Reading an antibody interface on ThiS

A glycine ends the chain of our target, the tip of a tail that offers a partner little but backbone. The protein is the thiamine biosynthesis protein ThiS from Thermoflavimicrobium, and our binder is an antibody Fv.

Here is the target: MKIQLNGKPYQVPSEVQTIEQLVIQLKIEERVFVIEHNRNILQREDYPQTLLSSGDIIEIVHFVGGG

And here is the starting design: VH: EVQLVQSGGDLVQPGGSLRLSCAVSGFTSRFYLMTWVRQAPGRGLEWVSLIILKLRIYYADSVKGRFTISRDNSKNTLYLQMNSLRVEDTAVYYCARDDYDVVEQTEKTYWGQGTLVTVSS VL: DIQMTQSPSALSASVGDRVTITCQASQDISNYLNWYQQKPGKAPKLLIYDASNLHTGVPSRFSGGGSGTDFTFTISSLQPEDIATYYCHQIVSKPGTFGQGTKVELK

The predicted pose of the binder on its target:
């Protein structure tokens, strides 16, 4: 499936179905970031349950400094 | 091509107000992470303010309560409203955009050209 | 606040010299430290992010290292175009803080 990731088309691997799996696929799990899924800011606990769909708009902003 | 074009610098008296603008082109209407950084004459860099996505906003202690960062996505423009200006606010002010490419795991940084703010009586 | 202390404040070196700048954080910042180059009258330019990663297009003579509180920035062989002021910047606090800068000059 294809999504928009930070304003660019991104082909999601077939084994990736959730936001949590996307984070692992991108190898950013060690980083601090903010994720907006279809203009809604996700909380970390939402990642395992948030499914990706074709045409999703995902914004991932690297953020350091604790919240 | 991404460009950050700054405007709004001026000479103002202590206690005055000024609004700086940073027009962003070469992107869609969304701003990811935008900052204001200043540099007093002959001095080092000082981080002033940060805005992430919609409403996560942070300020340096030296400007908190006096400066307000904002953006207008319809105009692709970042603003810094500066109130109760002091002589020590005299500096070149830079806007910057910091993008992290999560696919390539690389950082890209874009800077405006800088604009001078002079606060003197 | 996390304070960043750079050493030295200034140095003079010849073309071809190895230049080393250090940066010490007042508390543990992991590897969340960037190095910037600034030439007179110009905006800063990112050279190194996350302590050791070269930004795209930056020559390989530049390098960074360290983690926790102690960081180094190295130019393996100084070139004339490397004359600038260099800043470390921690990105853990909000907003982050810069070191006071290190001015690199030719002898």
């Amino acid at each position: 499936m294809k999504i928009q990731l930070n304003g660019k088309p991104y082909q999601v691997p077939s084994e990736v179905q959730t936001i949590e799996q996307l984070v692992i696929q991108l190898k950013i799990e060690e980083r601090v970031f903010v994720i907006e899924h279809n203009r809604n800011i996700l909380q970390r606990e939402d990642y395992p349950q948030t499914l990706l769909s074709s045409g999703d708009i995902i914004e991932i902003v690297h953020f350091v400094g604790g919240g | 091509e991404v460009q950050l074009v700054q405007s709004g610098g001026d000479l103002v008296q202590p206690g005055g107000s000024l609004r700086l603008s940073c027009a962003v082109s070469g992107f869609t209407s969304r701003f990811y992470l935008m900052t204001w950084v200043r540099q007093a004459p002959g001095r080092g860099l000082e981080w002033v303010s940060l805005i992430i996505l919609k409403l996560r906003i942070y300020y340096a202690d030296s400007v908190k309560g006096r400066f307000t960062i904002s953006r207008d996505n319809s105009k692709n423009t970042l603003y810094l409203q500066m109130n109760s200006l002091r002589v020590e606010d005299t500096a070149v002010y830079y806007c910057a955009r910091d993008d992290y490419d999560v696919v390539e795991q690389t950082e890209k940084t874009y800077w405006g050209q800088g604009t001078l703010v002079t606060v003197s009586s | 606040d996390i304070q960043m202390t750079q050493s030295p404040s200034a140095l003079s070196a010849s073309v071809g010299d190895r230049v080393t700048i250090t940066c010490q954080a007042s508390q543990d910042i992991s590897n969340y430290l960037n190095w910037y180059q600034q030439k007179p009258g110009k905006a800063p330019k990112l050279l190194i992010y996350d302590a050791s990663n070269l930004h795209t297009g930056v020559p390989s003579r530049f390098s960074g290292g360290g983690s926790g509180t102690d960081f180094t920035f190295t130019i393996s062989s100084l070139q004339p175009e490397d004359i600038a002021t260099y800043y470390c910047h921690q990105i853990v606090s909000k907003p982050g803080t810069f070191g006071q800068g290190t001015k690199v000059e030719l002898k």

Nothing is measured in the lab: every structure and every outcome comes from computation. H: marks the binder's heavy chain and L: its light chain, each numbered sequentially, while unprefixed residues belong to the target. Each trial alters the best design so far, which we call the template.

We begin with H:p.Leu53Val, H:p.Tyr100Gln and H:p.Asp101Glu. In CDR-H2, H:Leu53 rests on Val61. In CDR-H3, H:Tyr100 hydrogen-bonds to Arg31 and lies against His62, while H:Asp101 grazes Lys8. The predicted affinity trails the template's. No reliable pose emerges, so we can only suspect the lost hydrophobic surface.

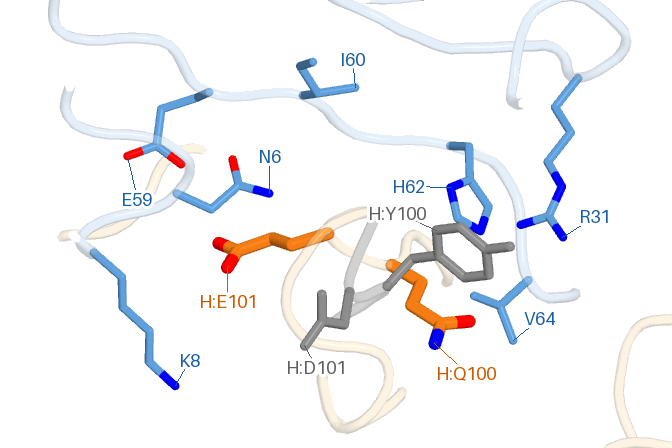
H:p.Tyr100Gln and H:p.Asp101Glu near Lys8, Arg31 and His62, with old side chains gray, new ones orange and target residues blue. Each close-up shows one of several predicted models, with close polar atoms joined by dashes; the discussion ignores those that don't recur across predictions.

Trial 2 makes H:p.Phe31Thr in CDR-H1 and H:p.Thr109Met in CDR-H3, where neither residue has a steady partner. The computed consequence for complex formation is essentially nil, and the template stays. The threonine does hydrogen-bond to Glu59, and the methionine reaches Gly65, so new contacts alone need not mean progress.

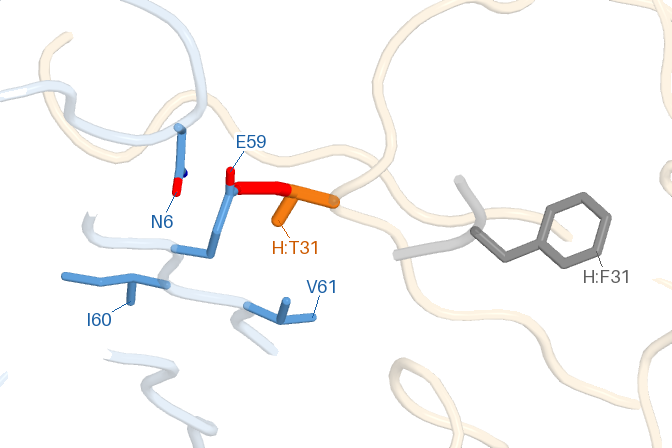
H:p.Phe31Thr beside Asn6, Glu59 and Val61, with the old binder superposed on the new pose.

Trial 3 pairs H:p.Glu107Leu, at an idle CDR-H3 position, with L:p.Ile91Thr in CDR-L3, where the isoleucine touches Val64. Relative to the template, the predicted interaction is stronger, and we keep both. H:Leu107 now packs against Val64, while L:Thr91 only skims the area. Replacing a charge with a hydrocarbon plausibly suits that valine.

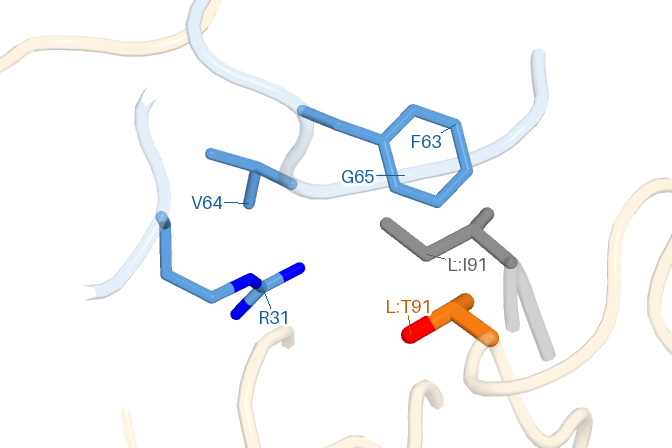
L:p.Ile91Thr among Arg31, Phe63, Val64 and Gly65.

Next come H:p.Ser29Thr, H:p.Leu53Ala, H:p.Tyr100Asp and L:p.Asp50His. The serine brushes Glu59, the leucine covers Val34 and Val61, the tyrosine covers His62 and Val64, and the CDR-L2 aspartate forms a salt bridge with Arg31. Predicted affinity falls far short of the template's. The pose is too uncertain to read, but stripping two hydrophobic contacts and a charge pair is probably too much.

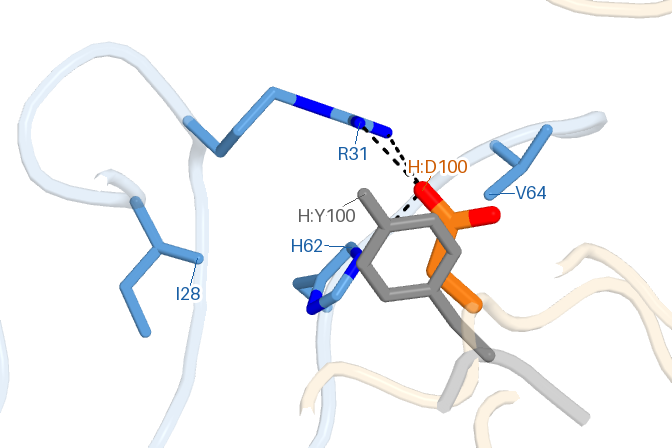
H:p.Tyr100Asp with Ile28, Arg31, His62 and Val64.

Trial 5 combines H:p.Phe31Thr with L:p.Tyr32Leu. The phenylalanine now lies on Glu36 and Glu59, and the CDR-L1 tyrosine on Arg31. For complex formation, the prediction is a loss. The threonine finds no lasting partner and the leucine hardly reaches Arg31, so perhaps nothing makes up for the two rings.

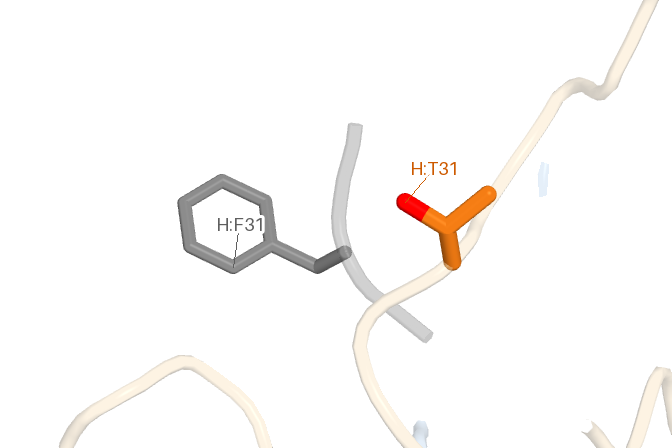
H:p.Phe31Thr, with the old binder overlaid on the new pose and no target residue near enough to draw.

Trial 6 takes H:p.Phe31Thr again, with H:p.Asp98Ser, H:p.Gln105His and H:p.Thr109Met. H:Phe31 still touches the two glutamates. In CDR-H3, H:Asp98 sits against Gly65, H:Gln105 hydrogen-bonds to the Leu26 backbone, and H:Thr109 is idle. The modelled interaction strengthens, and this becomes the template. H:Ser98 hydrogen-bonds to the Gly65 backbone, and H:His105 keeps the Leu26 bond while leaning on Lys27. H:Thr31 meets Asn6 and Glu59, and H:Met109 grazes Gly65. Since that last pair was neutral earlier, the serine and histidine are likelier contributors, though neither is isolated.

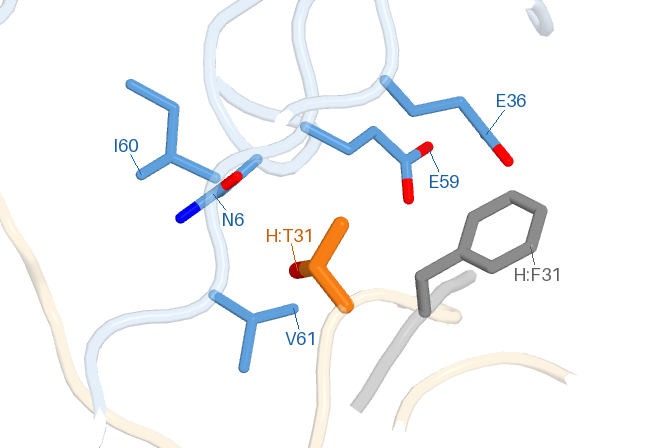
H:p.Phe31Thr surrounded by Asn6, Glu36, Glu59 and Val61.

Now consider H:p.Leu53Ser, L:p.Tyr32Phe and L:p.Ser93Gly. The leucine contacts Val34 and Glu36, the tyrosine hydrogen-bonds to Glu30 and rests on Arg31, and the serine skims Phe63 and Gly67. The affinity they confer is predicted to trail the template's. H:Ser53 lets go of Val34, and L:Phe32 keeps its packing but has no hydroxyl for Glu30. Either loss could matter.

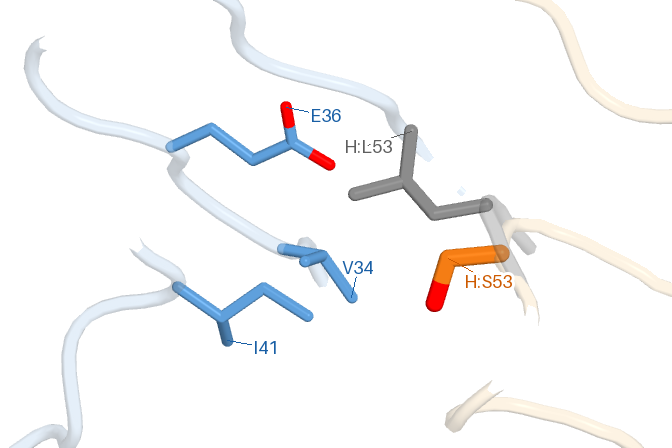
H:p.Leu53Ser facing Val34, Glu36 and Ile41.

Trial 8 introduces H:p.Leu33Tyr and H:p.Ser98Arg. The CDR-H1 leucine touches Val61 and Phe63, and the serine bonds to the Gly65 backbone. The computed consequence is a large loss. H:Tyr33 retains Val61, and H:Arg98 reaches the backbone of His62 and Gly65, but the pose shifts and H:Arg30 loses its salt bridge to Glu36. The likely trouble is too much bulk beside the tail.

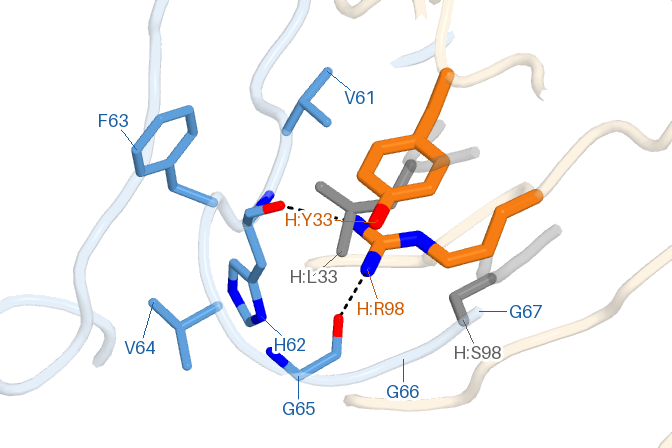
H:p.Ser98Arg and H:p.Leu33Tyr along the target from Val61 to Gly67.

Trial 9 joins H:p.Ser29His, where the serine brushes Asn6, to H:p.Tyr100Gln, where the ring covers His62 and Val64. Relative to the template, the predicted interaction is weaker. Both newcomers make hydrogen bonds, the histidine to Asn6 and the glutamine to Asn6 and His62. But the glutamine leaves Val64, and polar bonds may be poor payment for an aromatic surface.

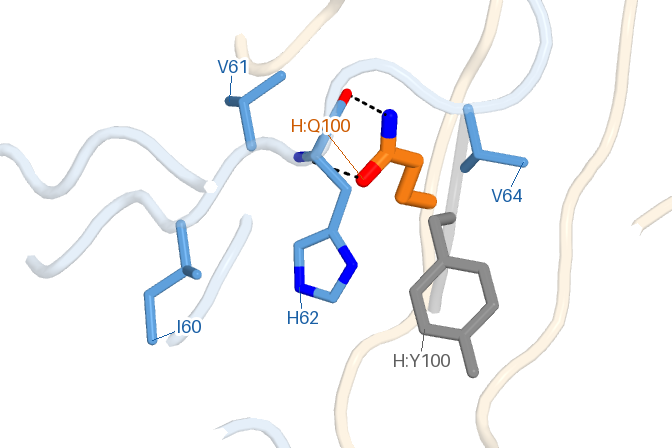
H:p.Tyr100Gln next to Ile60, Val61, His62 and Val64.

Trial 10 changes the same tyrosine with H:p.Tyr100Gly and adds L:p.Tyr49Phe, at a framework residue just touching Val64. Predicted affinity lies far below the template's. L:Phe49 settles onto Val64, but the glycine only grazes Asn6. Removing the ring from His62 and Val64 is the more plausible cause.

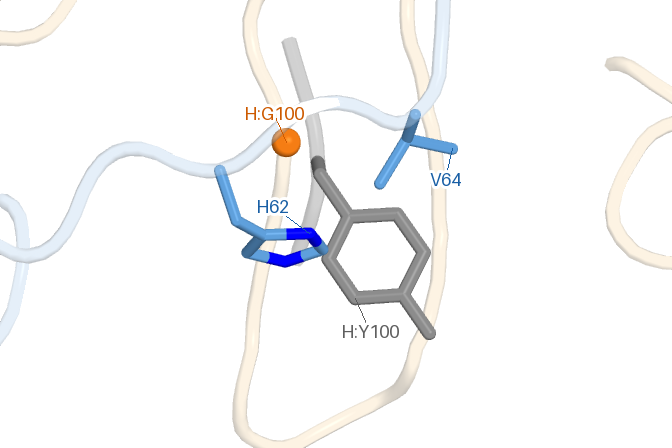
H:p.Tyr100Gly opposite His62 and Val64.

Then we have H:p.Ser98Ala and H:p.Val102Thr. The serine bonds to the Gly65 backbone, and the CDR-H3 valine nestles against Leu5 and Ile28. For complex formation, the prediction is a heavy loss, with no dependable pose. One change removes a hydroxyl from a backbone partner, the other puts one among hydrocarbons, and either might be costly.

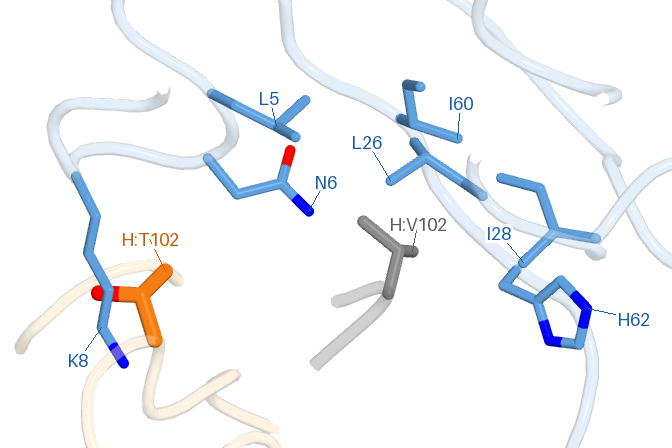
H:p.Val102Thr near Leu5, Leu26, Ile28 and Ile60, with the variant placed on the earlier design's pose.

Trial 12 makes H:p.Thr31Asp, L:p.Thr91Ala and L:p.Ser93Gly. H:Thr31 touches Asn6 and Glu59, L:Thr91 now hydrogen-bonds to Arg31 and the Val64 backbone, and L:Ser93 skims Phe63 and Gly67. The modelled interaction weakens. The alanine loses those bonds, the glycine has no steady contact, and the aspartate withdraws from Glu59, possibly repelled by its like charge.

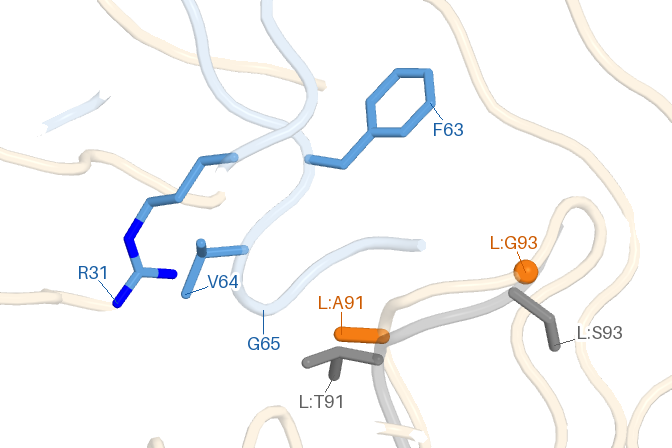
L:p.Thr91Ala and L:p.Ser93Gly with Arg31, Phe63, Val64 and Gly65.

Trial 13 brings H:p.Leu33Val, L:p.Tyr32Leu and L:p.Val92Ser. The leucine packs against Val61 and Phe63, the tyrosine engages Glu30 and Arg31, and the valine grazes Arg31 and Phe63. Their predicted affinity exceeds the template's, and we carry them forward. L:Leu32 stays on Arg31, while the other two touch the target only lightly. Elsewhere, H:Ile52 gains Phe63 and H:Tyr100 bonds to Arg31, so smaller residues may let their neighbours settle. Notice that L:Leu32 was also in a losing combination; context seems to matter.

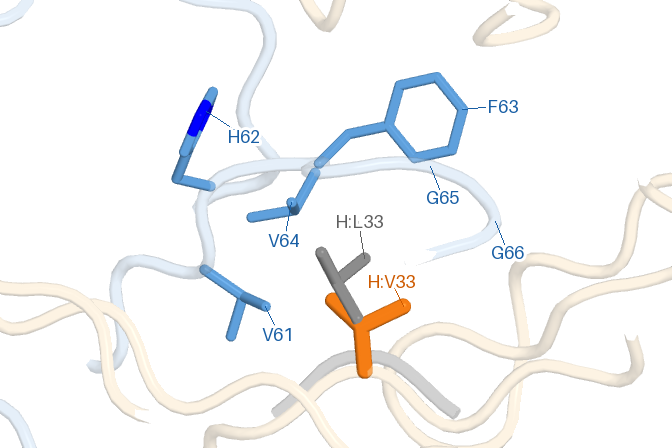
H:p.Leu33Val beside Val61, His62 and Phe63.

Next are H:p.Tyr32Val, in CDR-H1 at the edge of Val61, and H:p.His105Lys, where the histidine holds the Leu26 backbone and Lys27. The computed consequence is a large loss. The valine has no steady partner, yet the lysine keeps both contacts, so contacts explain little. Charge repulsion from Lys27 or lost support for CDR-H1 are guesses.

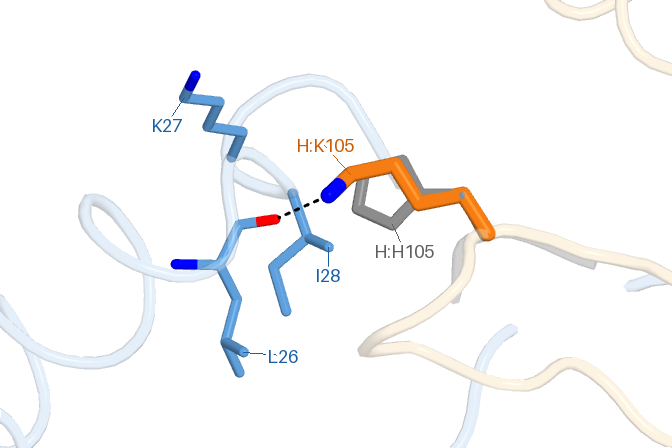
H:p.His105Lys against Leu26, Lys27 and Ile28.

Trial 15 combines H:p.Arg30Lys, H:p.Ser98Tyr and L:p.Lys94Phe. The arginine sits near the like-charged Arg39, the serine against Val64, and the CDR-L3 lysine against Val32 and Phe63. Relative to the template, the predicted interaction is much weaker. H:Lys30 only brushes Glu59, H:Tyr98 extends to Gly67, and L:Phe94 meets Phe33, Gly65 and Gly66, while H:Ile52 loses Phe63. Again, bulk around the tail may disturb the fit.

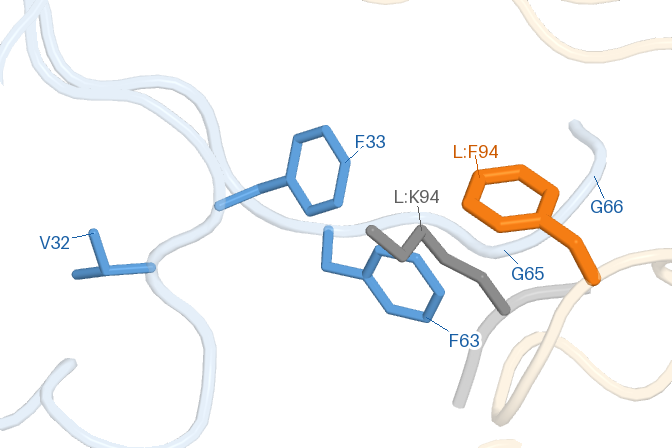
L:p.Lys94Phe amid Val32, Phe33, Phe63, Gly65 and Gly66.

Trial 16 makes H:p.Thr35Ser, H:p.Ser98Gly, L:p.Leu32Glu and L:p.Ser92Gly. In that order, the old residues graze Gly65 and Gly66, pack against Val64, rest on Arg31 and brush Val32. Predicted affinity trails the template's. H:Ser35 bonds to the Gly66 backbone and L:Glu32 forms a salt bridge with Arg31, but H:Gly98 leaves Val64 and H:Tyr100 loses Arg31. The new charge pair may simply displace a useful contact.

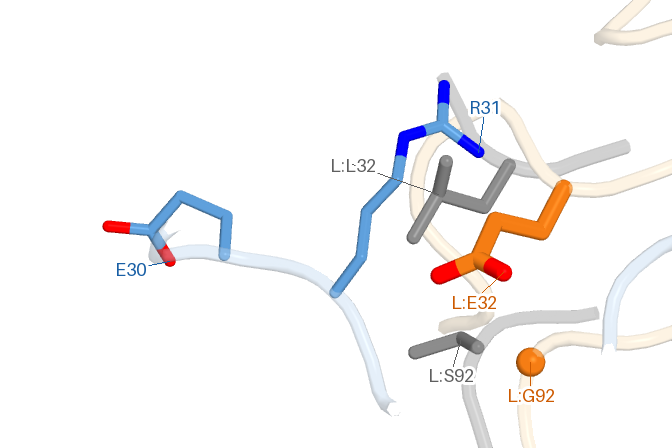
L:p.Leu32Glu and L:p.Ser92Gly near Glu30 and Arg31.

In CDR-H2 we now try H:p.Lys54Arg, at a position without a steady partner, and H:p.Arg56Ile, where the arginine lies on Val34. For complex formation, the prediction is a gain, and both join the template. H:Ile56 covers Val34 and Ile41, a natural match for a branched hydrocarbon. H:Arg54 approaches the like-charged Arg39, so the isoleucine is the likelier contributor.

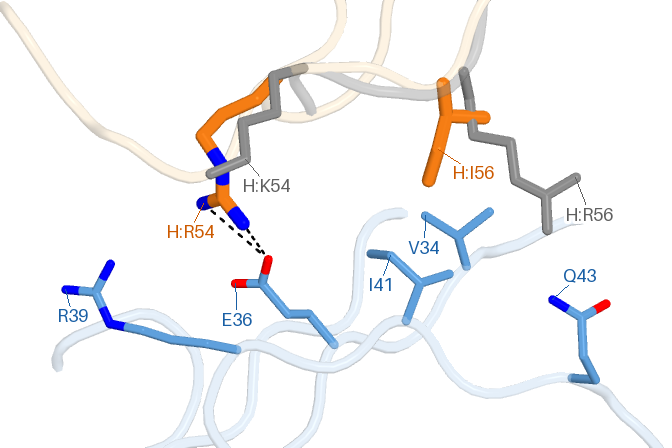
H:p.Arg56Ile and H:p.Lys54Arg with Val34, Glu36, Arg39 and Ile41.

Trial 18 makes H:p.Leu50Tyr, H:p.Val102Ile and L:p.Asp50Gln. The leucine touches Gly67, the valine Ile28 and Ile60, and the aspartate pairs with Arg31. The modelled interaction is far weaker. The tyrosine adds Phe63 and the isoleucine adds Leu5, but the glutamine hardly reaches Arg31. The broken salt bridge is a reasonable suspect, as is crowding.

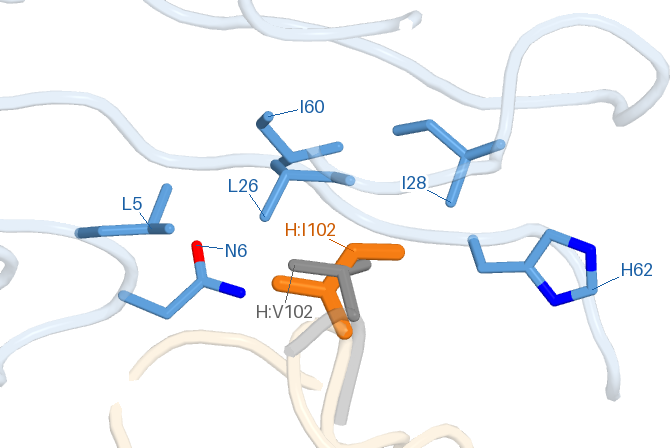
H:p.Val102Ile among Leu5, Leu26, Ile28 and Ile60.

The best design is therefore that of trial 17, which accumulates the changes of trials 3, 6, 13 and 17. It is predicted to bind far better than the start, with a confidently modelled interface.

Its sequence is: VH: EVQLVQSGGDLVQPGGSLRLSCAVSGFTSRTYVMTWVRQAPGRGLEWVSLIILRLIIYYADSVKGRFTISRDNSKNTLYLQMNSLRVEDTAVYYCARSDYDVVEHTLKMYWGQGTLVTVSS VL: DIQMTQSPSALSASVGDRVTITCQASQDISNLLNWYQQKPGKAPKLLIYDASNLHTGVPSRFSGGGSGTDFTFTISSLQPEDIATYYCHQTSSKPGTFGQGTKVELK

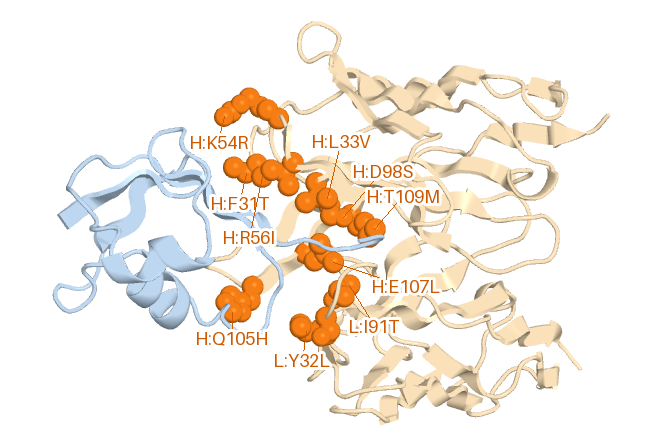
The whole final complex, with the target pale blue, the binder pale orange and side chains that differ from the start as orange spheres.

So what does ThiS want? Because changes always come in groups, these are inferences. The predictions favor hydrophobic cover for its exposed strands and the adjoining loop: H:Ile52, H:Leu53 and H:Tyr58 over Val61 and Phe63, H:Ile56 on Val34 and Ile41, and H:Leu107 on Val64. CDR-H3 supplies an aromatic H:Tyr100 across Arg31, His62 and Val64, a compact H:Val102 against Ile28 and Ile60, and H:Val103 on Tyr10.

Around these, they favor well-placed polar groups: an acid at L:Asp50 for Arg31, H:Arg30 paired with Glu59, H:His105 at the Leu26 backbone, and small hydroxyl side chains at H:Ser98 and L:Thr91 beside Val64. The glycine tail offers its backbone to H:Trp47 and L:His89.

The predictions disfavor shrinking H:Leu53, replacing H:Tyr100, H:Val102 or H:Ser98, neutralizing L:Asp50, and crowding the tail with large side chains. An added contact seems worthwhile only when the existing ones stay in place.